User: A proline sits within the helical stretch that this nanobody is modelled to cover on its target, a bacterial HTH MarR-type domain protein.

Target: MSSRNKNDMKKNPVSENVQLRLEHFLPYRLSILTNKISASIADTYRGKFGLSITEWRIMAVLGEYPKISADEVSIKTQIEKSILSRAIAKLLLRKLIEREFSKTDRRRSILTLTASGMSVYEEVVPLALQYESQLLKCFSGSEYEQFSKLLERLFQHVGKDSAQIL

Starting nanobody: QVQLQESGGGLVQAGGSLRLSCAASGSESRIIMMGWYRQAPGKQREFVAISTVSGTFLAGSVKGRFTISRDNAKNTVYLQMNSLEPEDTAVYYCNVFGEDGAYWGQGTQVTVSA

How should I read the results?

Model: Every structure and binding effect here is computed, not measured. Numbering is sequential along each chain, not antibody-style. Residues from Tyr121 upward, including that proline, Pro126, are the target's; lower numbers are the binder's. Each design is compared with the baseline, the best so far.

User: In CDR1, Ile32 rests on Ser133 and Lys137; in CDR3, Glu99 grazes Lys137, Phe139 and Ser140. Do I32L and E99Q weaken or strengthen the grip?

Model: They strengthen the predicted grip and become the baseline. Leu32 also reaches Leu136, while Gln99 lies against Lys137 and hydrogen-bonds to its backbone. Better nonpolar fit or the new bonding could be responsible.

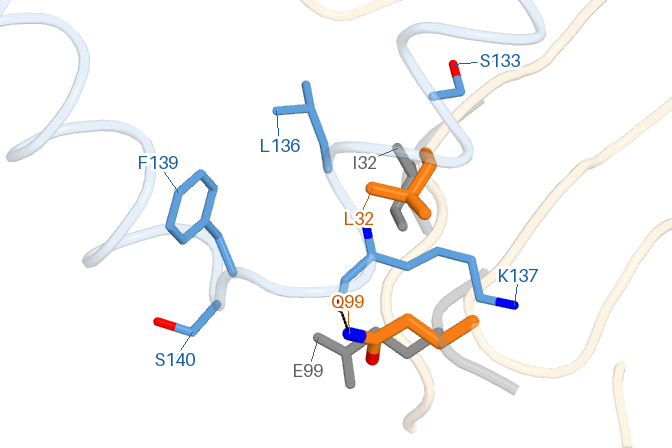
I32L and E99Q near Leu136 and Lys137, with old side chains gray, new ones orange and target residues blue. Throughout, dashed lines are the polar contacts of just the one model drawn; some don't hold up in repeat predictions, and the text doesn't count them.

User: Arg30 bonds to the Leu136 and Phe139 backbone, Leu32 covers Ser133, Leu136 and Lys137, Ile50 meets Leu129, and Gly98 skims Lys137. With R30T, L32Y, I50T and G98W, would binding suffer?

Model: Yes, predicted binding suffers badly. Tyr32 takes over arginine's backbone partners and Thr30 bonds to Gly141's backbone, but Thr50 hardly reaches Leu129 and Trp98 finds no stable partner. Lost nonpolar contact may outweigh the bonds.

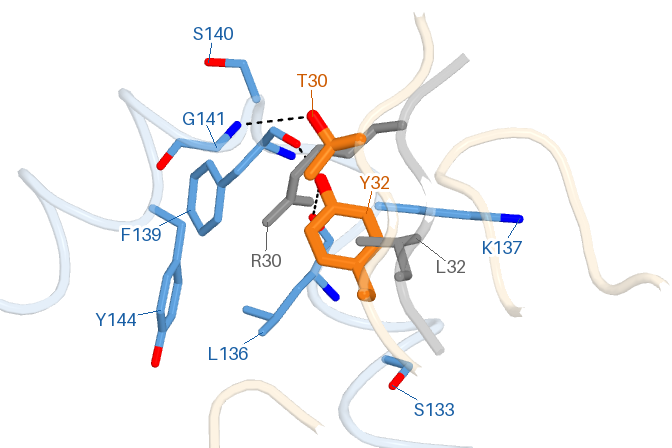
L32Y and R30T near Leu136, Phe139 and Gly141.

User: In CDR2, Thr52 brushes Leu129, Glu132 and Ser133, while Phe57 lies across Tyr121, Glu122, Val125 and Pro126. True or false: T52V with F57L favors binding.

Model: False; the prediction is far worse, with no reliable placement of the binder. Leucine may be a poor substitute for a flat ring, though losing threonine's hydroxyl could also matter.

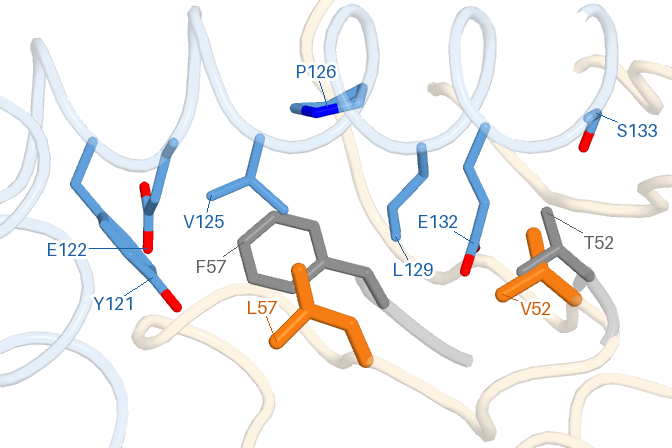
F57L and T52V beside Tyr121, Pro126 and Leu129.

User: Next come R30N, M33N, F57Y and Q99Y. Arg30 holds the loop around Phe139, Met33 grazes Gln130 and Ser133, Phe57 covers the Pro126 patch, and Gln99 bonds to Lys137. Weaker or stronger?

Model: Much weaker in the prediction, and the pose is too uncertain to read. Several anchors change together, so none can be singled out.

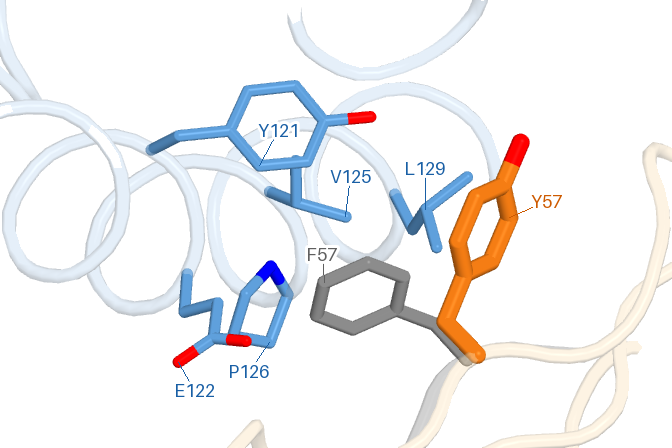
F57Y beside Tyr121, Val125 and Pro126.

User: Arg30 also leans on Ser140 and Gly141, and Met33 only skirts Ser133. Would R30K and M33A hurt binding?

Model: Yes, modelled binding drops sharply. Lys30 has no lasting contact, Ala33 scarcely meets Ser133, and Leu32 loses Leu136. Positive charge alone apparently cannot replace arginine's backbone bonding, although the smaller residue at 33 may share the blame.

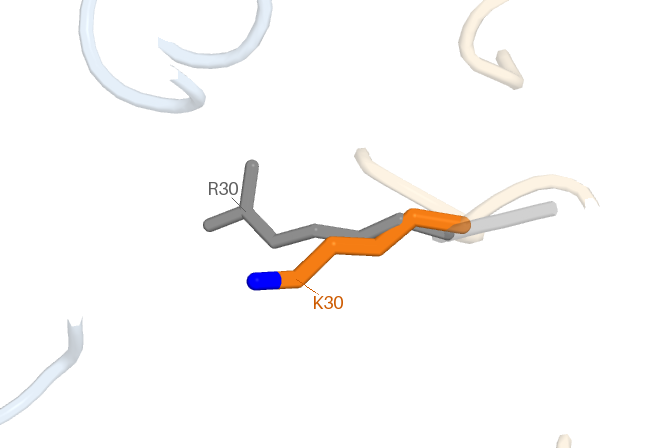
R30K, with the old binder laid onto the new pose and no target residue close enough to draw.

User: Thr52 lightly touches Leu129, Val53 grazes Glu132, Leu136 and Tyr144, and Phe57 sits on Val125 and Pro126. True or false: T52L, V53P and F57L favor binding.

Model: False; predicted binding is far poorer, without a trustworthy pose. The ring is gone again, and proline may distort CDR2.

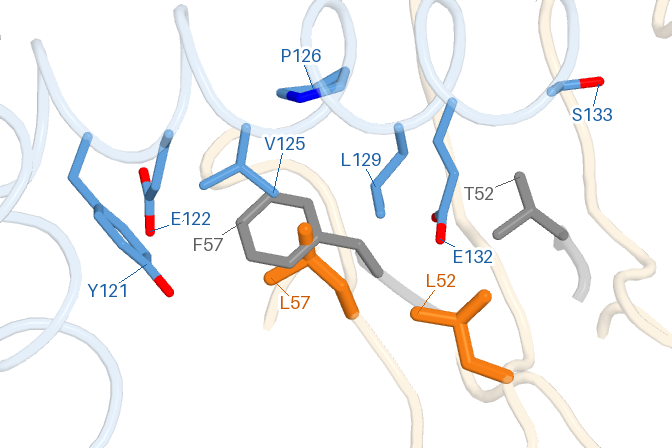
F57L and T52L near Val125, Pro126 and Leu129.

User: What do R30S, F57Y, N95W and F97W do to the grip? Arg30 holds the target loop, Phe57 covers Pro126, Asn95 brushes Gln130, and Phe97 rests on Ser133, Gln134 and Lys137.

Model: They greatly weaken the computed grip, leaving no dependable pose. The tryptophans could crowd the helix, or tyrosine's hydroxyl could suit its patch poorly.

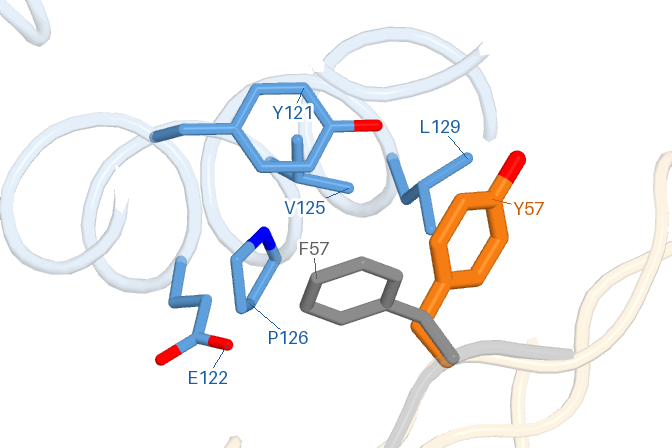
F57Y near Tyr121 and Pro126, with the variant laid onto the earlier design's pose.

User: Take Arg30 at the Leu136 and Phe139 backbone, Met33 just reaching Gln130 and Ser133, and Phe97 on Ser133, Gln134 and Lys137. Would binding suffer with R30F, M33L and F97I?

Model: No, predicted binding improves, making this the baseline. Phe30 gives up the hydrogen bonds but lies against Ser140, Gly141 and Tyr144. Leu33 settles onto Gln130 and Ser133, Ile97 keeps its predecessor's partners, and Asn95 now bonds to Gln130. Closer packing plausibly repays the lost bonds, though no swap is tested alone.

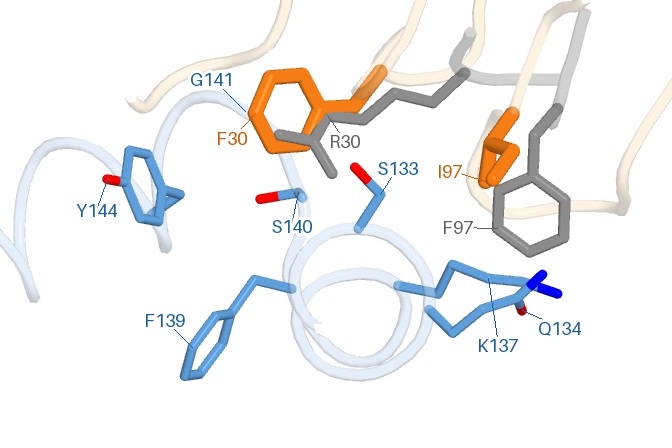
R30F and F97I near Ser133, Lys137, Gly141 and Tyr144.

User: Leu33 now rests on Gln130 and Ser133, and Ile50 on Pro126 and Leu129. True or false: L33D with I50G favors binding.

Model: False; the prediction falls steeply and offers no credible pose. Aspartate probably buries a charge, while glycine removes the side chain covering Leu129.

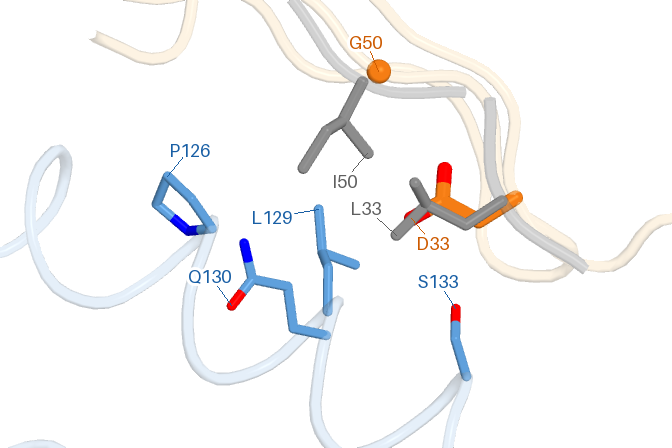
L33D and I50G beside Pro126, Leu129, Gln130 and Ser133.

User: Ser29, Gly55 and Thr56 have no consistent contacts, and Gly98 skims Lys137. Do S29G, G55A, T56I and G98A loosen or tighten the grip?

Model: They tighten the predicted grip and are carried forward. Ala55 adds a methyl against Leu129, and Ile50 gains Gln130. Gly29 and Ile56 stay off the target, and Ala98 still only skims it. The methyl may help, as may stiffer loops.

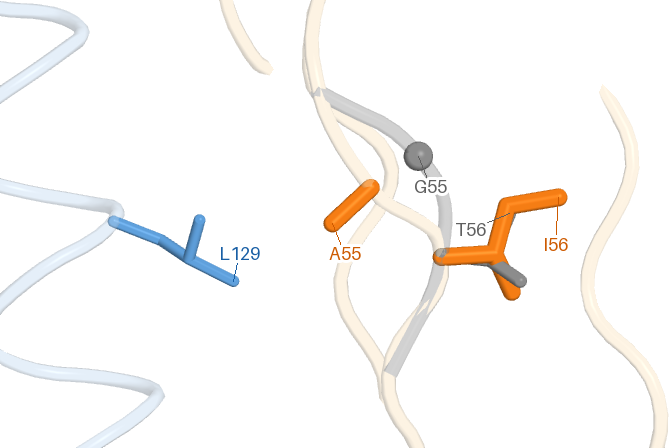
G55A and T56I near Leu129.

User: Would L32M, I50V, F57W and G101D cost binding? Leu32 covers Leu136, Ile50 meets Leu129 and Gln130, Phe57 spans Tyr121 to Pro126, and Gly101 grazes Lys137.

Model: Yes, modelled binding declines. Met32 keeps the same partners, but Val50 hardly reaches Leu129, Trp57 trades Pro126 for Leu129, and Asp101 merely grazes Lys137. Side-chain size seems to matter even among nonpolar residues.

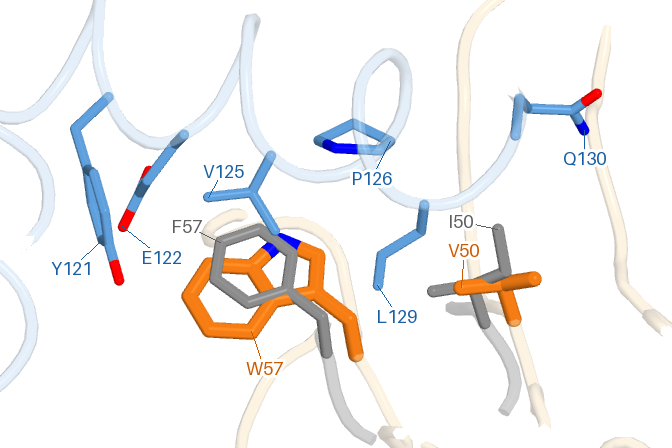
F57W and I50V near Pro126, Leu129 and Gln130.

User: Phe30 lies on Ser140, Gly141 and Tyr144, Ile50 on Leu129 and Gln130, and Val53 on Tyr144. True or false: F30E, I50L and V53L favor binding.

Model: False; they are predicted to disfavor it. Glu30 retains only Gly141, Leu50 exchanges Gln130 for Pro126, and Leu53 stays on Tyr144. Losing the ring's broad contact is a likely cost.

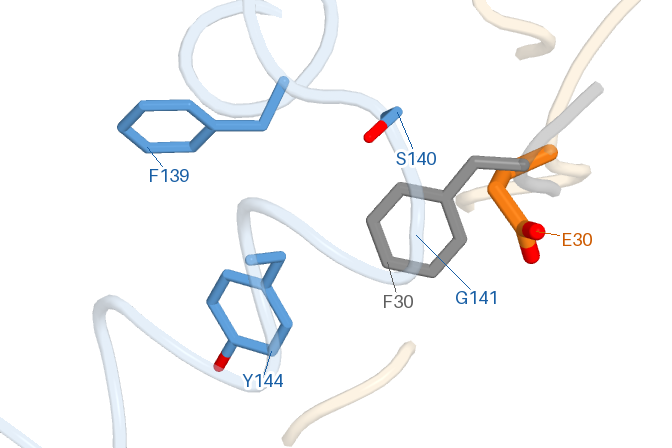
F30E beside Ser140, Gly141 and Tyr144.

User: Glu28 and Asp100 have no regular partners, and Ala102 brushes Gln134. Do E28V, D100S and A102D weaken or strengthen the grip?

Model: Neither; the computed grip is essentially unchanged, so the baseline stays. Val28 and Ser100 remain uninvolved. Asp102 bonds to Gln134 and forms a salt bridge with Lys137, but Asn95's bond and Gln99's packing disappear, perhaps cancelling the gain.

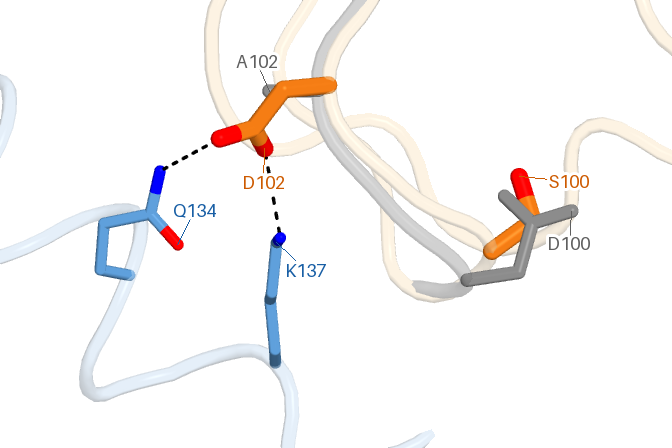
A102D and D100S near Gln134 and Lys137.

User: Ala55 touches Leu129, Asn95 bonds to Gln130, and Gln99 rests on Lys137 while bonding to Phe139's backbone. Would binding suffer under A55T, N95S and Q99F?

Model: Yes, in the prediction it does. Thr55 keeps Leu129, but Ser95 loses Gln130. Phe99 spreads over Leu136, the loop and Tyr144, while Phe30 loses Ser140 and Gly141. The rings may compete for one surface, and hydrogen bonds are sacrificed too.

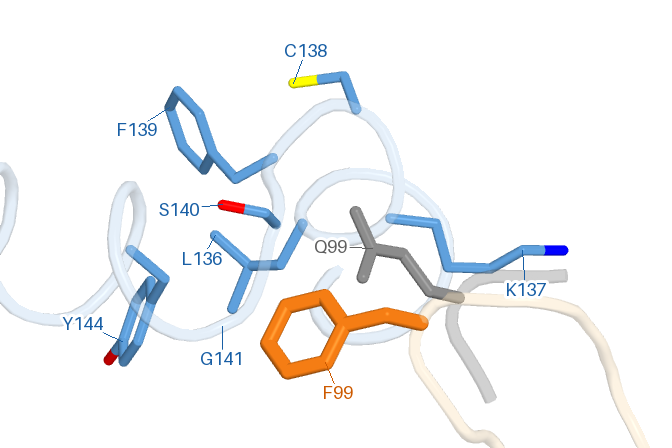
Q99F beside Leu136, Phe139, Ser140 and Tyr144.

User: Thr52 grazes Leu129, Glu132 and Ser133, and Val53 meets Tyr144. True or false: T52Q with V53L favors binding.

Model: False; predicted binding is much worse. Gln52 bonds to Glu132 and Ser133 and Leu53 keeps Tyr144, but Ser54 loses its bond to Glu132. The longer side chains may disturb how CDR2 sits.

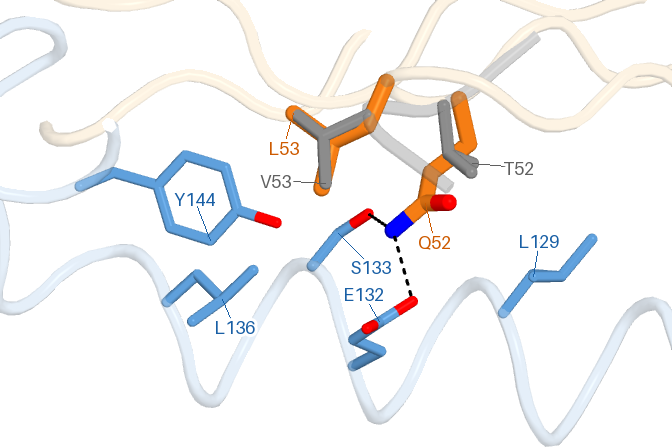
T52Q and V53L near Glu132, Ser133 and Tyr144.

User: How do F30L, L32H and T52M affect the grip? Phe30 spans Ser140, Gly141 and Tyr144, Leu32 covers Leu136, and Thr52 only brushes the helix.

Model: They weaken the modelled grip severely. Leu30 keeps just Gly141, His32 adds a bond to Leu136's backbone, and Met52 presses on Leu129, Glu132 and Ser133. The missing ring may matter, but the contacts don't explain so large a fall.

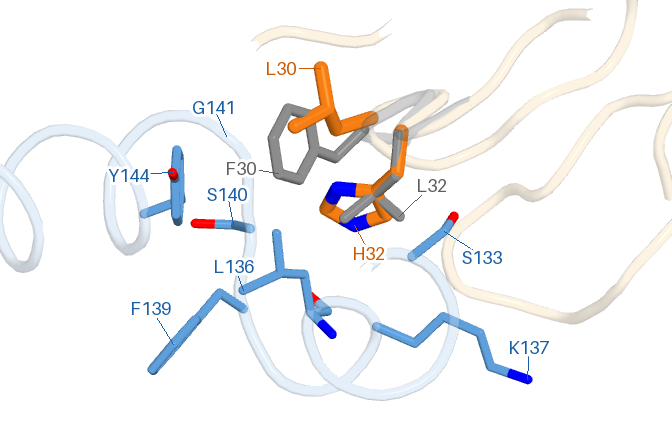
L32H and F30L near Leu136, Gly141 and Tyr144.

User: Leu32 rests on Ser133, Leu136 and Lys137, Thr52 skims Glu132, and Ser54 bonds to it. With L32R, T52N and S54K, would binding suffer?

Model: Yes, predicted binding suffers greatly. Arg32 bonds to the Leu136 and Phe139 backbone, but Phe30 loses Ser140 and Tyr144. Asn52 remains marginal, and Lys54 forms no stable pairing with Glu132 despite the opposite charge. Arginine may be displacing the ring.

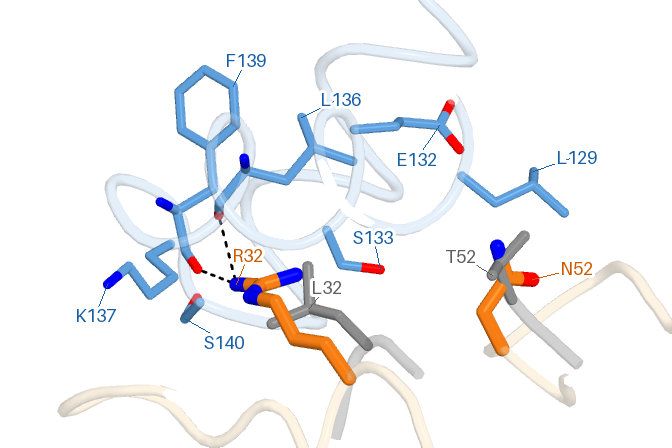
L32R and T52N near Glu132, Leu136 and Phe139.

User: Which design comes out best?

Model: The one carrying S29G, R30F, I32L, M33L, G55A, T56I, F97I, G98A and E99Q. Its predicted binding is far better than the start's, with a confidently modelled interface.

Its sequence: QVQLQESGGGLVQAGGSLRLSCAASGSEGFILLMGWYRQAPGKQREFVAISTVSAIFLAGSVKGRFTISRDNAKNTVYLQMNSLEPEDTAVYYCNVIAQDGAYWGQGTQVTVSA

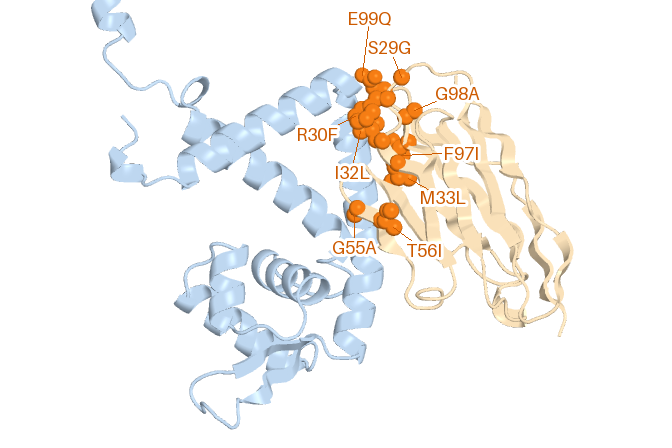
The final complex, with the target pale blue, the binder pale orange and side chains that differ from the start as orange spheres.

User: What does this target want from a binder?

Model: The predictions favor close nonpolar packing along the helix, with an aromatic ring at each end: Phe57 over Tyr121 to Pro126, and Phe30 against Ser140, Gly141 and Tyr144. Between them, they favor aliphatic side chains: Ile50 and Ala55 on Leu129, Leu32, Leu33 and Ile97 around Ser133, and Val53 on Tyr144. Framework Phe47 also covers Pro126.

Neutral polar residues supply the favored hydrogen bonds: Tyr37 and Asn95 to Gln130, Ser54 to Glu132, and Gln99 to the loop backbone.

The predictions discourage replacing Phe57 or Thr52, shrinking Ile50, putting polar residues at 32 or 33, and adding a competing ring at 99, although these swaps are only seen in combination. An extra hydrogen bond or salt bridge appears to offer little when it costs existing contacts.